Scientist: The target is a bacterial ArsR family transcriptional regulator: MPDDEGHPTVEEMELGPVLAALADPLRRRVVRELAAAPDGTARTCSSFGLPVSKATVTHHFRALREAGLVQQVSRGNSRMATLRRADVEQRFPGLLGIVAAEREK

The starting nanobody is: EVQLVESGGGLVQPGGSLTLSCAASGSTFNVILFAWYRQAPGKKRELVAGIFSNGLTFYMDSVKGRFTISRDNAKNSVYLQMNSLRAEDTAVYYCAAYEIRSPDYVEEYWGQGTLVTVSS

Modelled complex:
Amino acid sequence: MPDDEGHPTVEEMELGPVLAALADPLRRRVVRELAAAPDGTARTCSSFGLPVSKATVTHHFRALREAGLVQQVSRGNSRMATLRRADVEQRFPGLLGIVAAEREK
Amino acid sequence: EVQLVESGGGLVQPGGSLTLSCAASGSTFNVILFAWYRQAPGKKRELVAGIFSNGLTFYMDSVKGRFTISRDNAKNSVYLQMNSLRAEDTAVYYCAAYEIRSPDYVEEYWGQGTLVTVSS
């Protein structure tokens, strides 16, 4: 069962929902940037500078969280996002490498 | 809508090779990934390999170095070249396609499967 924040367990992660979460280029950019950063890097959602409304940013991070790609936690007045690197690699070996290798155009 | 038909399965000895084919019909313009899955008797269906629309591929560790996924856009077909086959590769192999329907929804399509038996 997912936790109260909507984070699936590793066993609940499925390829279809992951692909749906990665269908949007801004969500891929978030994952790519986190994958390129040191493991455990945590960033606020706003730090990614996504060129969309705040409501749309919230939607993007919900999609990433519910697919199992990112972990979101509250730290004081901020929500931090980290890549669930070990979990994604356990479930779908090599997938993060493909996302990280995508070049921005 | 996408329809998938697998072919090329059969009986092969350990160490042998087979090429599986997946013929896609219908519109594949929005298909972002073709994948091969397999299901051995009494086991869950497992992912084997995938090929993205941009040509990038990935493989599960159990088949890496032995299997190669490829695509021929002109024939609208996906292939799985299986080399150095082992008894544990015995399974029904399924082709799957993942089509983007909206920014938040991916439709899955599946073929009927083709049986591969690796036996002496």
């Amino acid at each position: 069962m997912p936790d109260d924040e909507g984070h699936p367990t590793v066993e609940e992660m499925e390829l279809g929902p992951v692909l749906a979460a990665l269908a949007d280029p801004l969500r891929r950019r978030v994952v790519r940037e986190l994958a390129a950063a040191p493991d455990g890097t945590a960033r606020t959602c706003s730090s990614f500078g996504l060129p969309v409304s705040k409501a749309t940013v919230t939607h993007h991070f919900r999609a990433l969280r519910e697919a199992g790609l990112v972990q979101q936690v509250s730290r004081g007045n901020s929500r931090m996002a980290t890549l669930r690197r070990a979990d994604v690699e356990q479930r779908f070996p090599g997938l993060l490498g493909i996302v990280a290798a995508e070049r921005e155009k | 809508e996408v329809q998938l038909v697998e072919s090329g399965g059969g009986l092969v000895q350990p160490g042998g090779s087979l090429t599986l084919s997946c013929a896609a019909s219908g519109s594949t313009f929005n298909v972002i990934l073709f994948a091969w899955y397999r299901q051995a008797p009494g086991k869950k269906r497992e992912l084997v390999a995938g090929i993205f629309s941009n040509g990038l591929t990935f493989y599960m560790d159990s088949v890496k170095g032995r299997f190669t996924i490829s695509r021929d856009n002109a024939k609208n077909s996906v292939y799985l070249q299986m080399n150095s086959l082992r008894a544990e590769d015995t399974a029904v192999y399924y082709c799957a396609a993942y089509e983007i329907r909206s920014p938040d929804y991916v439709e899955e399509y599946w073929g009927q499967g083709t049986l591969v038996t690796v036996s002496s």

Colleague: Every structure and binding verdict here comes from a prediction of the interface, with nothing measured.

Scientist: Numbering sequentially along each chain, binder D104 in CDR3 forms a salt bridge with target R27 and a hydrogen bond to target H59. Would you call D104K a stronger or weaker binder?

Colleague: Far weaker, by prediction, with no reliable pose. Lysine reverses the charge, probably turning attraction to the arginine into repulsion. The start remains the parent sequence.

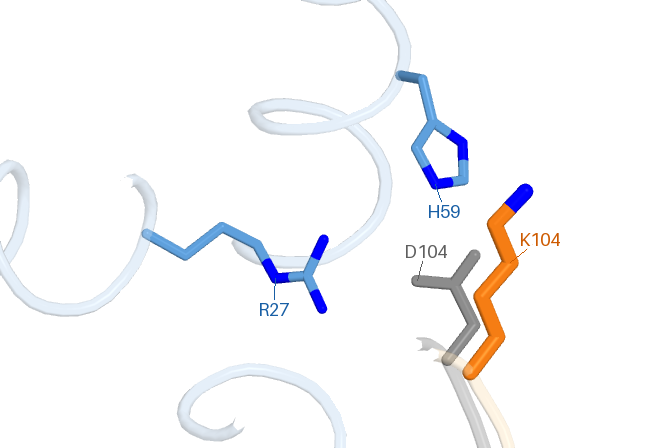
D104K beside target R27 and H59, with the old side chain gray, the new one orange and target residues blue. In every panel, a dashed line is a polar contact in that particular model; only those that persist from model to model count as bonds in the text.

Scientist: Binder Y105 only grazes target A20. Is Y105I a help, a hindrance, or neither?

Colleague: A predicted hindrance, and the placement becomes uncertain. So slight a contact doesn't explain that, though the tyrosine may help shape CDR3.

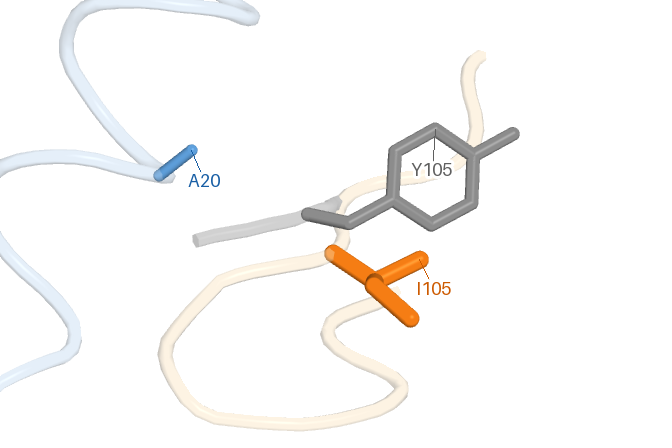
Y105I beside target A20.

Scientist: Binder V106 rests against L19 and A20 on a target helix. Which direction does binding move with V106E?

Colleague: Sharply downward in the prediction, with no dependable pose. Burying a carboxylate against those nonpolar side chains is probably costly.

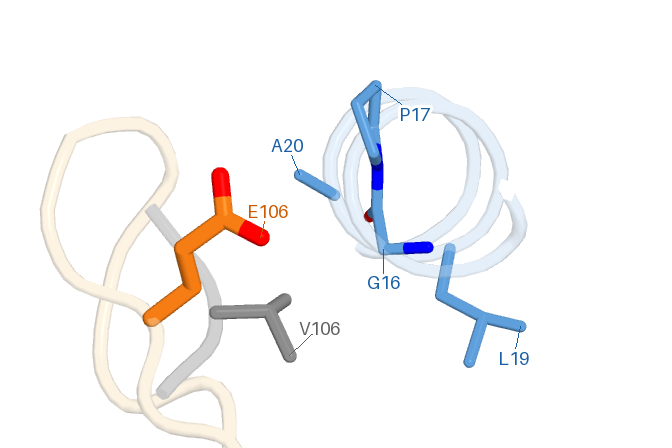
V106E with target G16, P17, L19 and A20.

Scientist: What happens if that valine against target L19 and A20 takes the conservative mutation V106I?

Colleague: Predicted binding gets weaker, and the pose is again unsettled. Isoleucine costs less than glutamate, but even one extra carbon may crowd this spot.

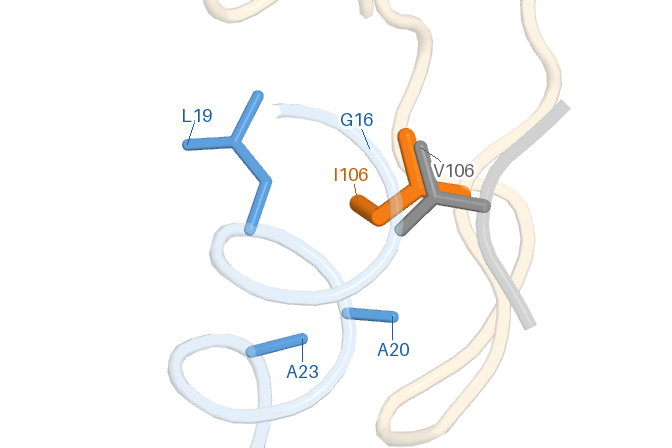
V106I with target G16, L19, A20 and A23.

Scientist: In CDR1, L33 lies against target L15 and L19. Would L33I hurt how the binder sticks?

Colleague: No, no real effect is predicted, so the parent sequence stays. Isoleucine only brushes those leucines, and binder F52 loses its contact with target L19. Keeping a hydrophobic residue of the same size seems to suffice despite the looser packing.

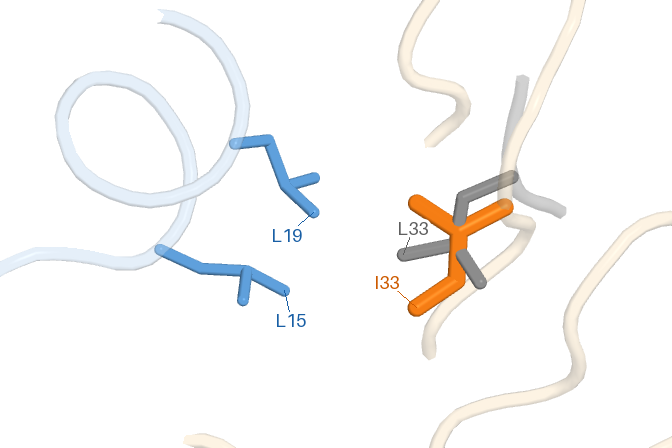
L33I beside target L15 and L19.

Scientist: Y98 in CDR3 covers target L15, G16 and L19. If Y98V were made, would the binder be stronger or weaker?

Colleague: Much weaker, the prediction says, with no trustworthy pose. Glycine leaves room on the helix surface for a broad ring, and valine is probably too short to fill it.

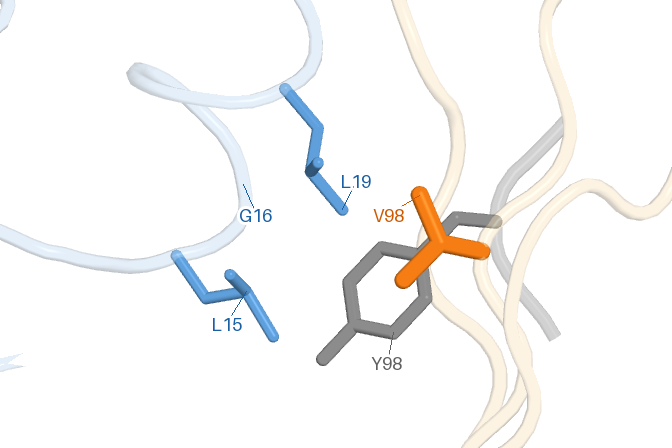
Y98V with target L15, G16 and L19.

Scientist: This trial pairs L33V, at the leucine touching target L15 and L19, with D104Q, at the aspartate bonded to target R27 and H59. What's your verdict?

Colleague: A hindrance to predicted binding, leaving the contacts uncertain. Valine has less reach and glutamine cannot form a salt bridge, so either mutation could be responsible.

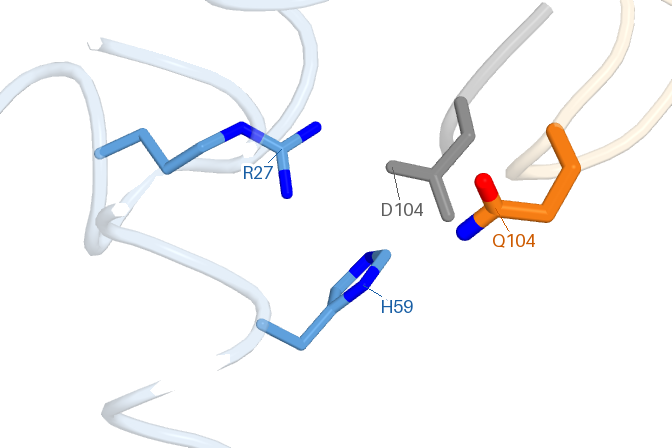
D104Q, with the variant laid onto the parent sequence's pose, beside target R27 and H59.

Scientist: I32 in CDR1 leans on target L19. Which way does binding move with I32L?

Colleague: Downward, as modelled, and no clear pose emerges. The two residues are the same size, so where the side chain branches may matter to the packing or the loop's shape.

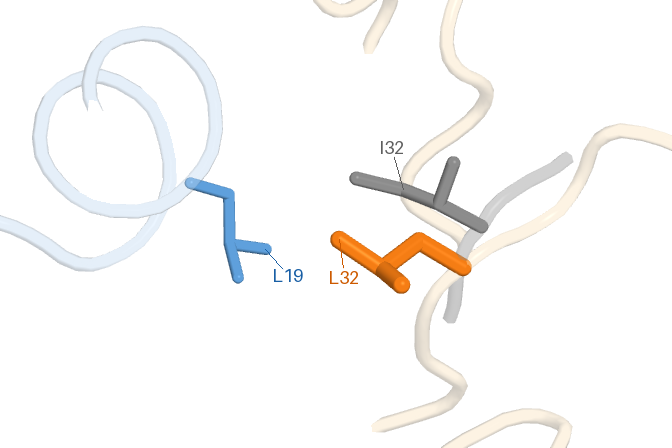
I32L beside target L19.

Scientist: I100 in CDR3 meets target A23. What happens to binding if we go with I100F?

Colleague: It's expected to weaken. The ring can't be placed reliably, but it may be too bulky for the space beside that helix.

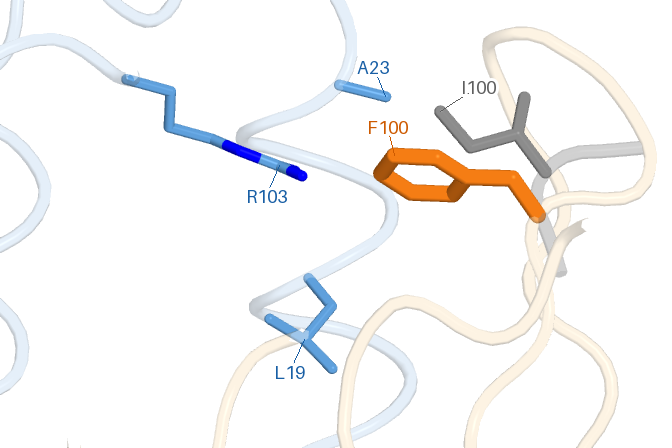
I100F with target L19, A23 and R103.

Scientist: In CDR2, L56 sits against I98 on another target helix. Would L56A hurt?

Colleague: No, it's predicted to help a great deal, and this variant becomes the parent sequence. Alanine still touches target I98, so the contacts alone don't explain the gain. Perhaps its small methyl group lets the loop settle with less crowding.

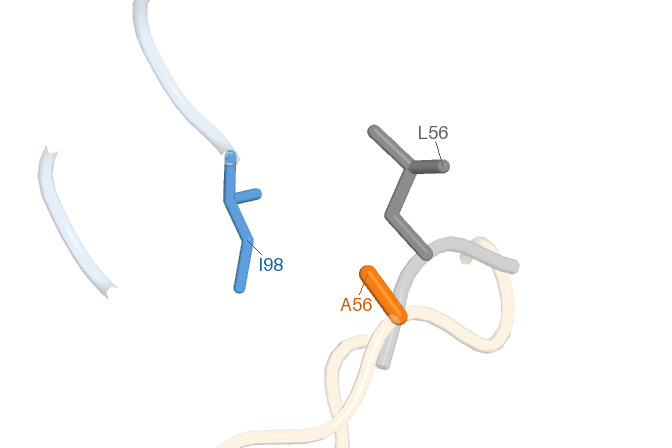
L56A beside target I98.

Scientist: Binder Y59, also in CDR2, skims P93 in a target loop. Would Y59Q make a stronger or weaker binder?

Colleague: A far weaker one, by prediction. Glutamine keeps no consistent contact with the target. The loss seems too large for such a faint touch, so the tyrosine may be supporting the binder's own structure.

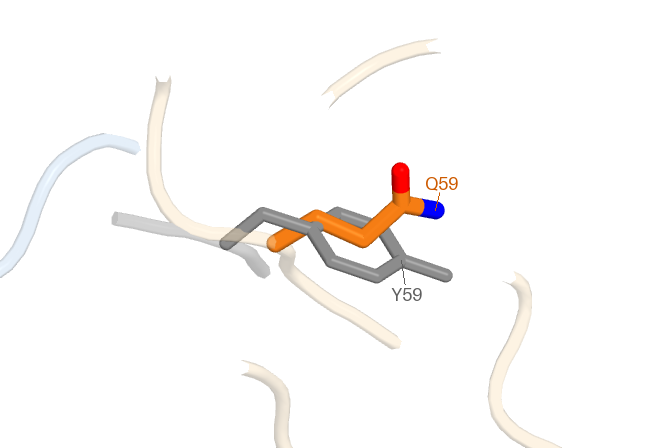
Y59Q, with no target residue close enough to draw.

Scientist: Take A56V, at the alanine touching target I98, together with Y98E, at the tyrosine covering target L15, G16 and L19. A help, a hindrance, or neither?

Colleague: A major predicted hindrance, with no credible pose. I suspect the glutamate, which trades a ring for a charge on a nonpolar patch, but valine could also restore crowding at binder position 56. This trial can't separate them.

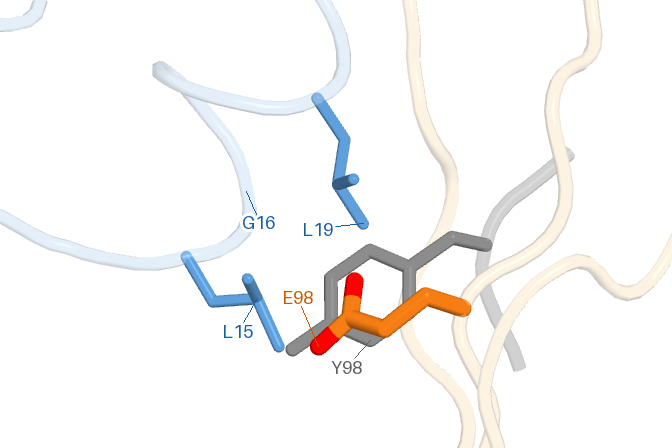
Y98E with target L15, G16 and L19.

Scientist: Binder F58 contacts target I98, and the backbone of binder P103 hydrogen-bonds to target R27. Where does binding go with F58I and P103K together?

Colleague: Upward in the prediction, and both mutations join L56A in the parent sequence. I58 now meets target G94 instead of I98. K103 keeps the backbone bond and adds packing against target D24 and P25. A positive charge near that aspartate plausibly helps, though neither mutation can be credited alone.

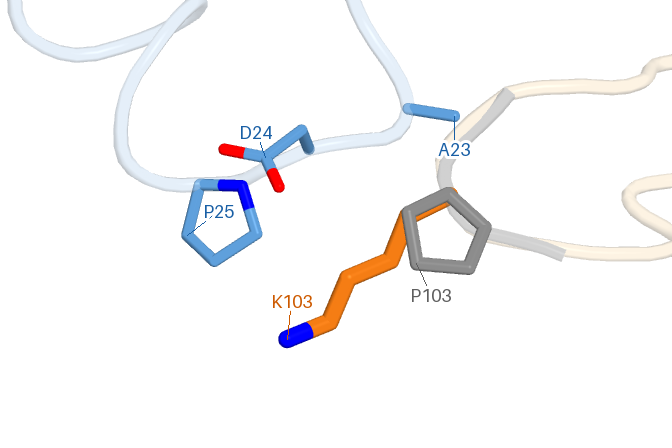
P103K with target A23, D24 and P25.

Scientist: Back at binder Y59, with its faint touch on target P93, what happens with Y59W?

Colleague: Computed binding gets weaker. Tryptophan still only grazes the proline, while binder I32 picks up contact with target L19. Those contacts don't account for the drop; the larger ring may fit poorly within the binder.

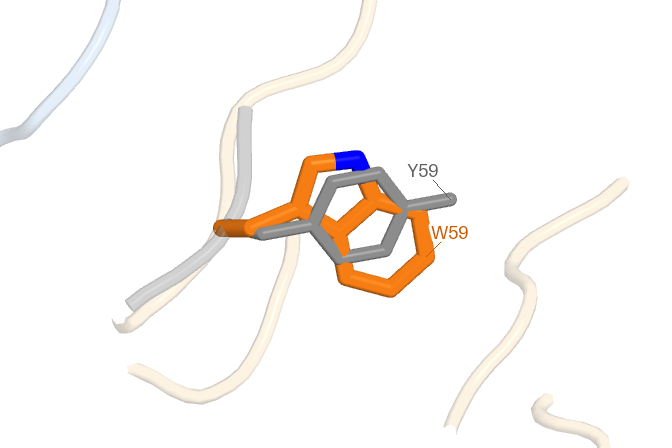
Y59W, with no target residue within drawing range.

Scientist: Binder L33 touches target L15 and L19, and binder V106 touches target L19 and A20. Would L33Y with V106M hurt?

Colleague: Yes, it's predicted to hurt badly, and the binder has no convincing placement. Two larger side chains may overfill the space around target L19, though their separate effects are unknown.

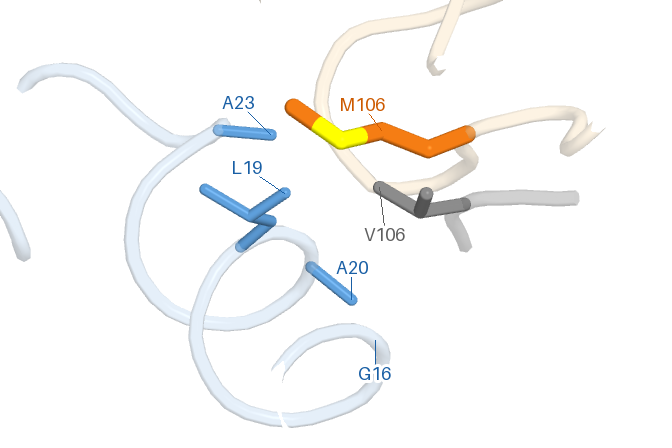
V106M with target G16, L19, A20 and A23.

Scientist: Binder I58 rests on target G94. If I58L were made, would you call the result stronger or weaker?

Colleague: Stronger, as predicted, and it becomes the parent sequence. Leucine reaches target L95 and I98. Branching farther from the backbone probably lets it nestle against these hydrophobic side chains, which offer more surface than a glycine.

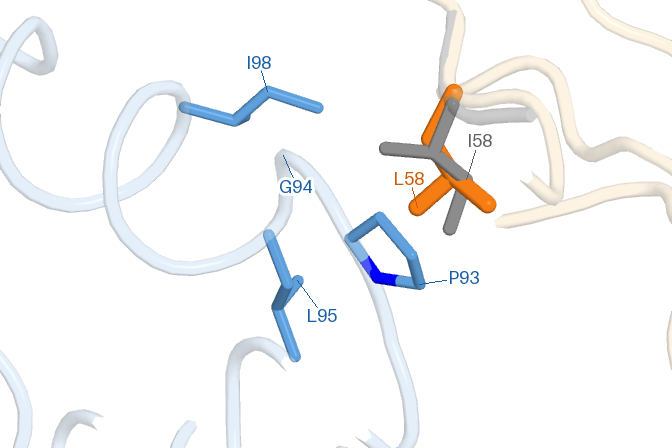
I58L with target P93, G94, L95 and I98.

Scientist: Binder K103 lies along target D24 and P25, its backbone bonded to target R27. What's your verdict on K103I?

Colleague: A hindrance, according to the prediction. Isoleucine keeps the backbone bond and the contact with target D24, but loses P25. Lysine's length and charge seem better suited to reaching the proline and complementing the aspartate.

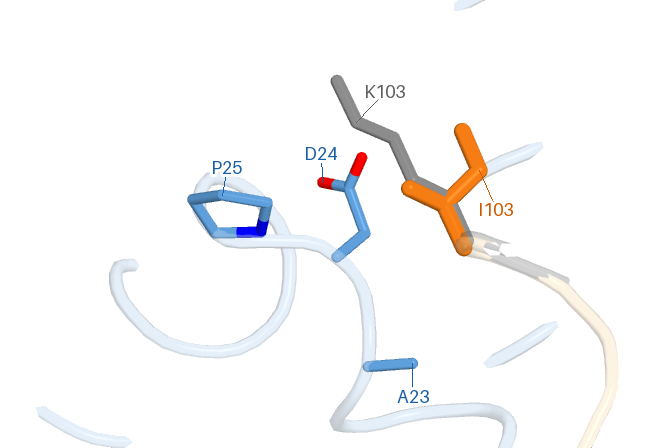
K103I with target A23, D24 and P25.

Scientist: E108 in CDR3 makes only glancing contact with target G16. Which direction does binding move with E108Y?

Colleague: Steeply downward, as computed. Tyrosine finds no lasting contact with the target. That small change doesn't explain so large a fall, though glutamate might help hold the loop in shape.

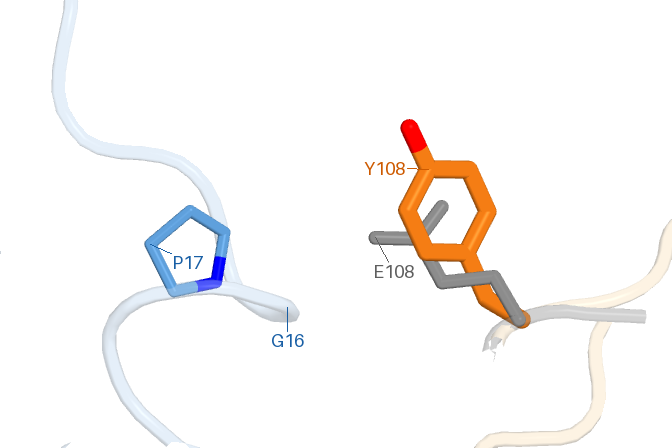
E108Y beside target G16 and P17.

Scientist: What happens to binding if binder Y59, just brushing target P93, takes the mutation Y59L?

Colleague: Nothing really; predicted binding is roughly unchanged, and the parent sequence keeps tyrosine. Leucine brushes the same proline. Since glutamine and tryptophan both fare worse, albeit in other parent sequences, the position may prefer moderate hydrophobic bulk.

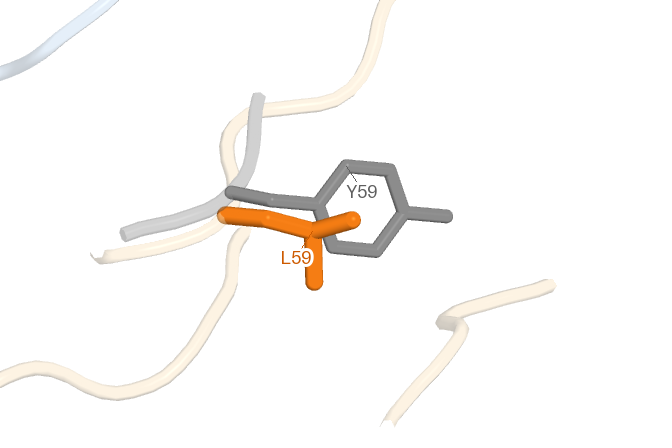
Y59L, with no target residue near enough to show.

Scientist: Which design comes out best overall?

Colleague: The one carrying L56A, F58L and P103K relative to the start. It is predicted to bind far better than the starting nanobody, with a confidently modelled interface.

Its sequence is: EVQLVESGGGLVQPGGSLTLSCAASGSTFNVILFAWYRQAPGKKRELVAGIFSNGATLYMDSVKGRFTISRDNAKNSVYLQMNSLRAEDTAVYYCAAYEIRSKDYVEEYWGQGTLVTVSS

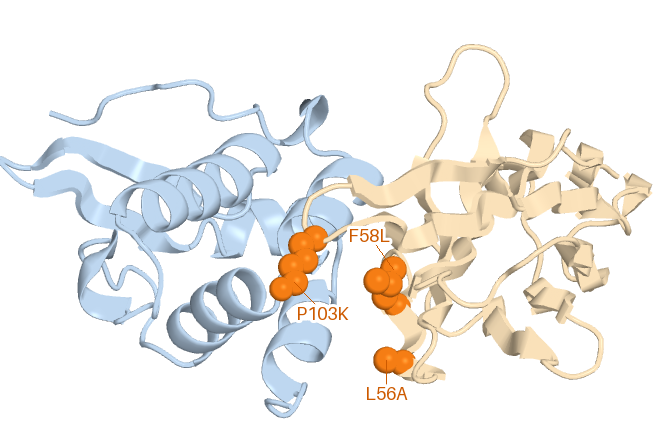
The whole final complex, with the target pale blue, the binder pale orange and the side chains that differ from the start as orange spheres.

Scientist: What does this target want from a binder?

Colleague: The predictions favor closely fitted hydrophobic side chains on two patches. Over target L15, G16, L19 and A20, they favor the binder's aromatic Y98, compact V106 and leucine or isoleucine at 33. Over target L95 and I98, they favor the binder's small A56 and leucine at 58. Binder F52 spans both patches, while framework L47 meets target L15 and F92 and framework M60 meets target P93, though no trial varies those three binder residues.

At the polar edge, they favor complementary charges: binder D104 facing target R27 and H59, and binder K103 beside target D24 and P25. They also favor keeping binder I32, I100, Y105 and E108, with tyrosine or leucine at 59, even though none is a main contact in the best design. They disfavor charge on the nonpolar patches, a positive residue facing target R27 from position 104, and added bulk around target L19 and A23.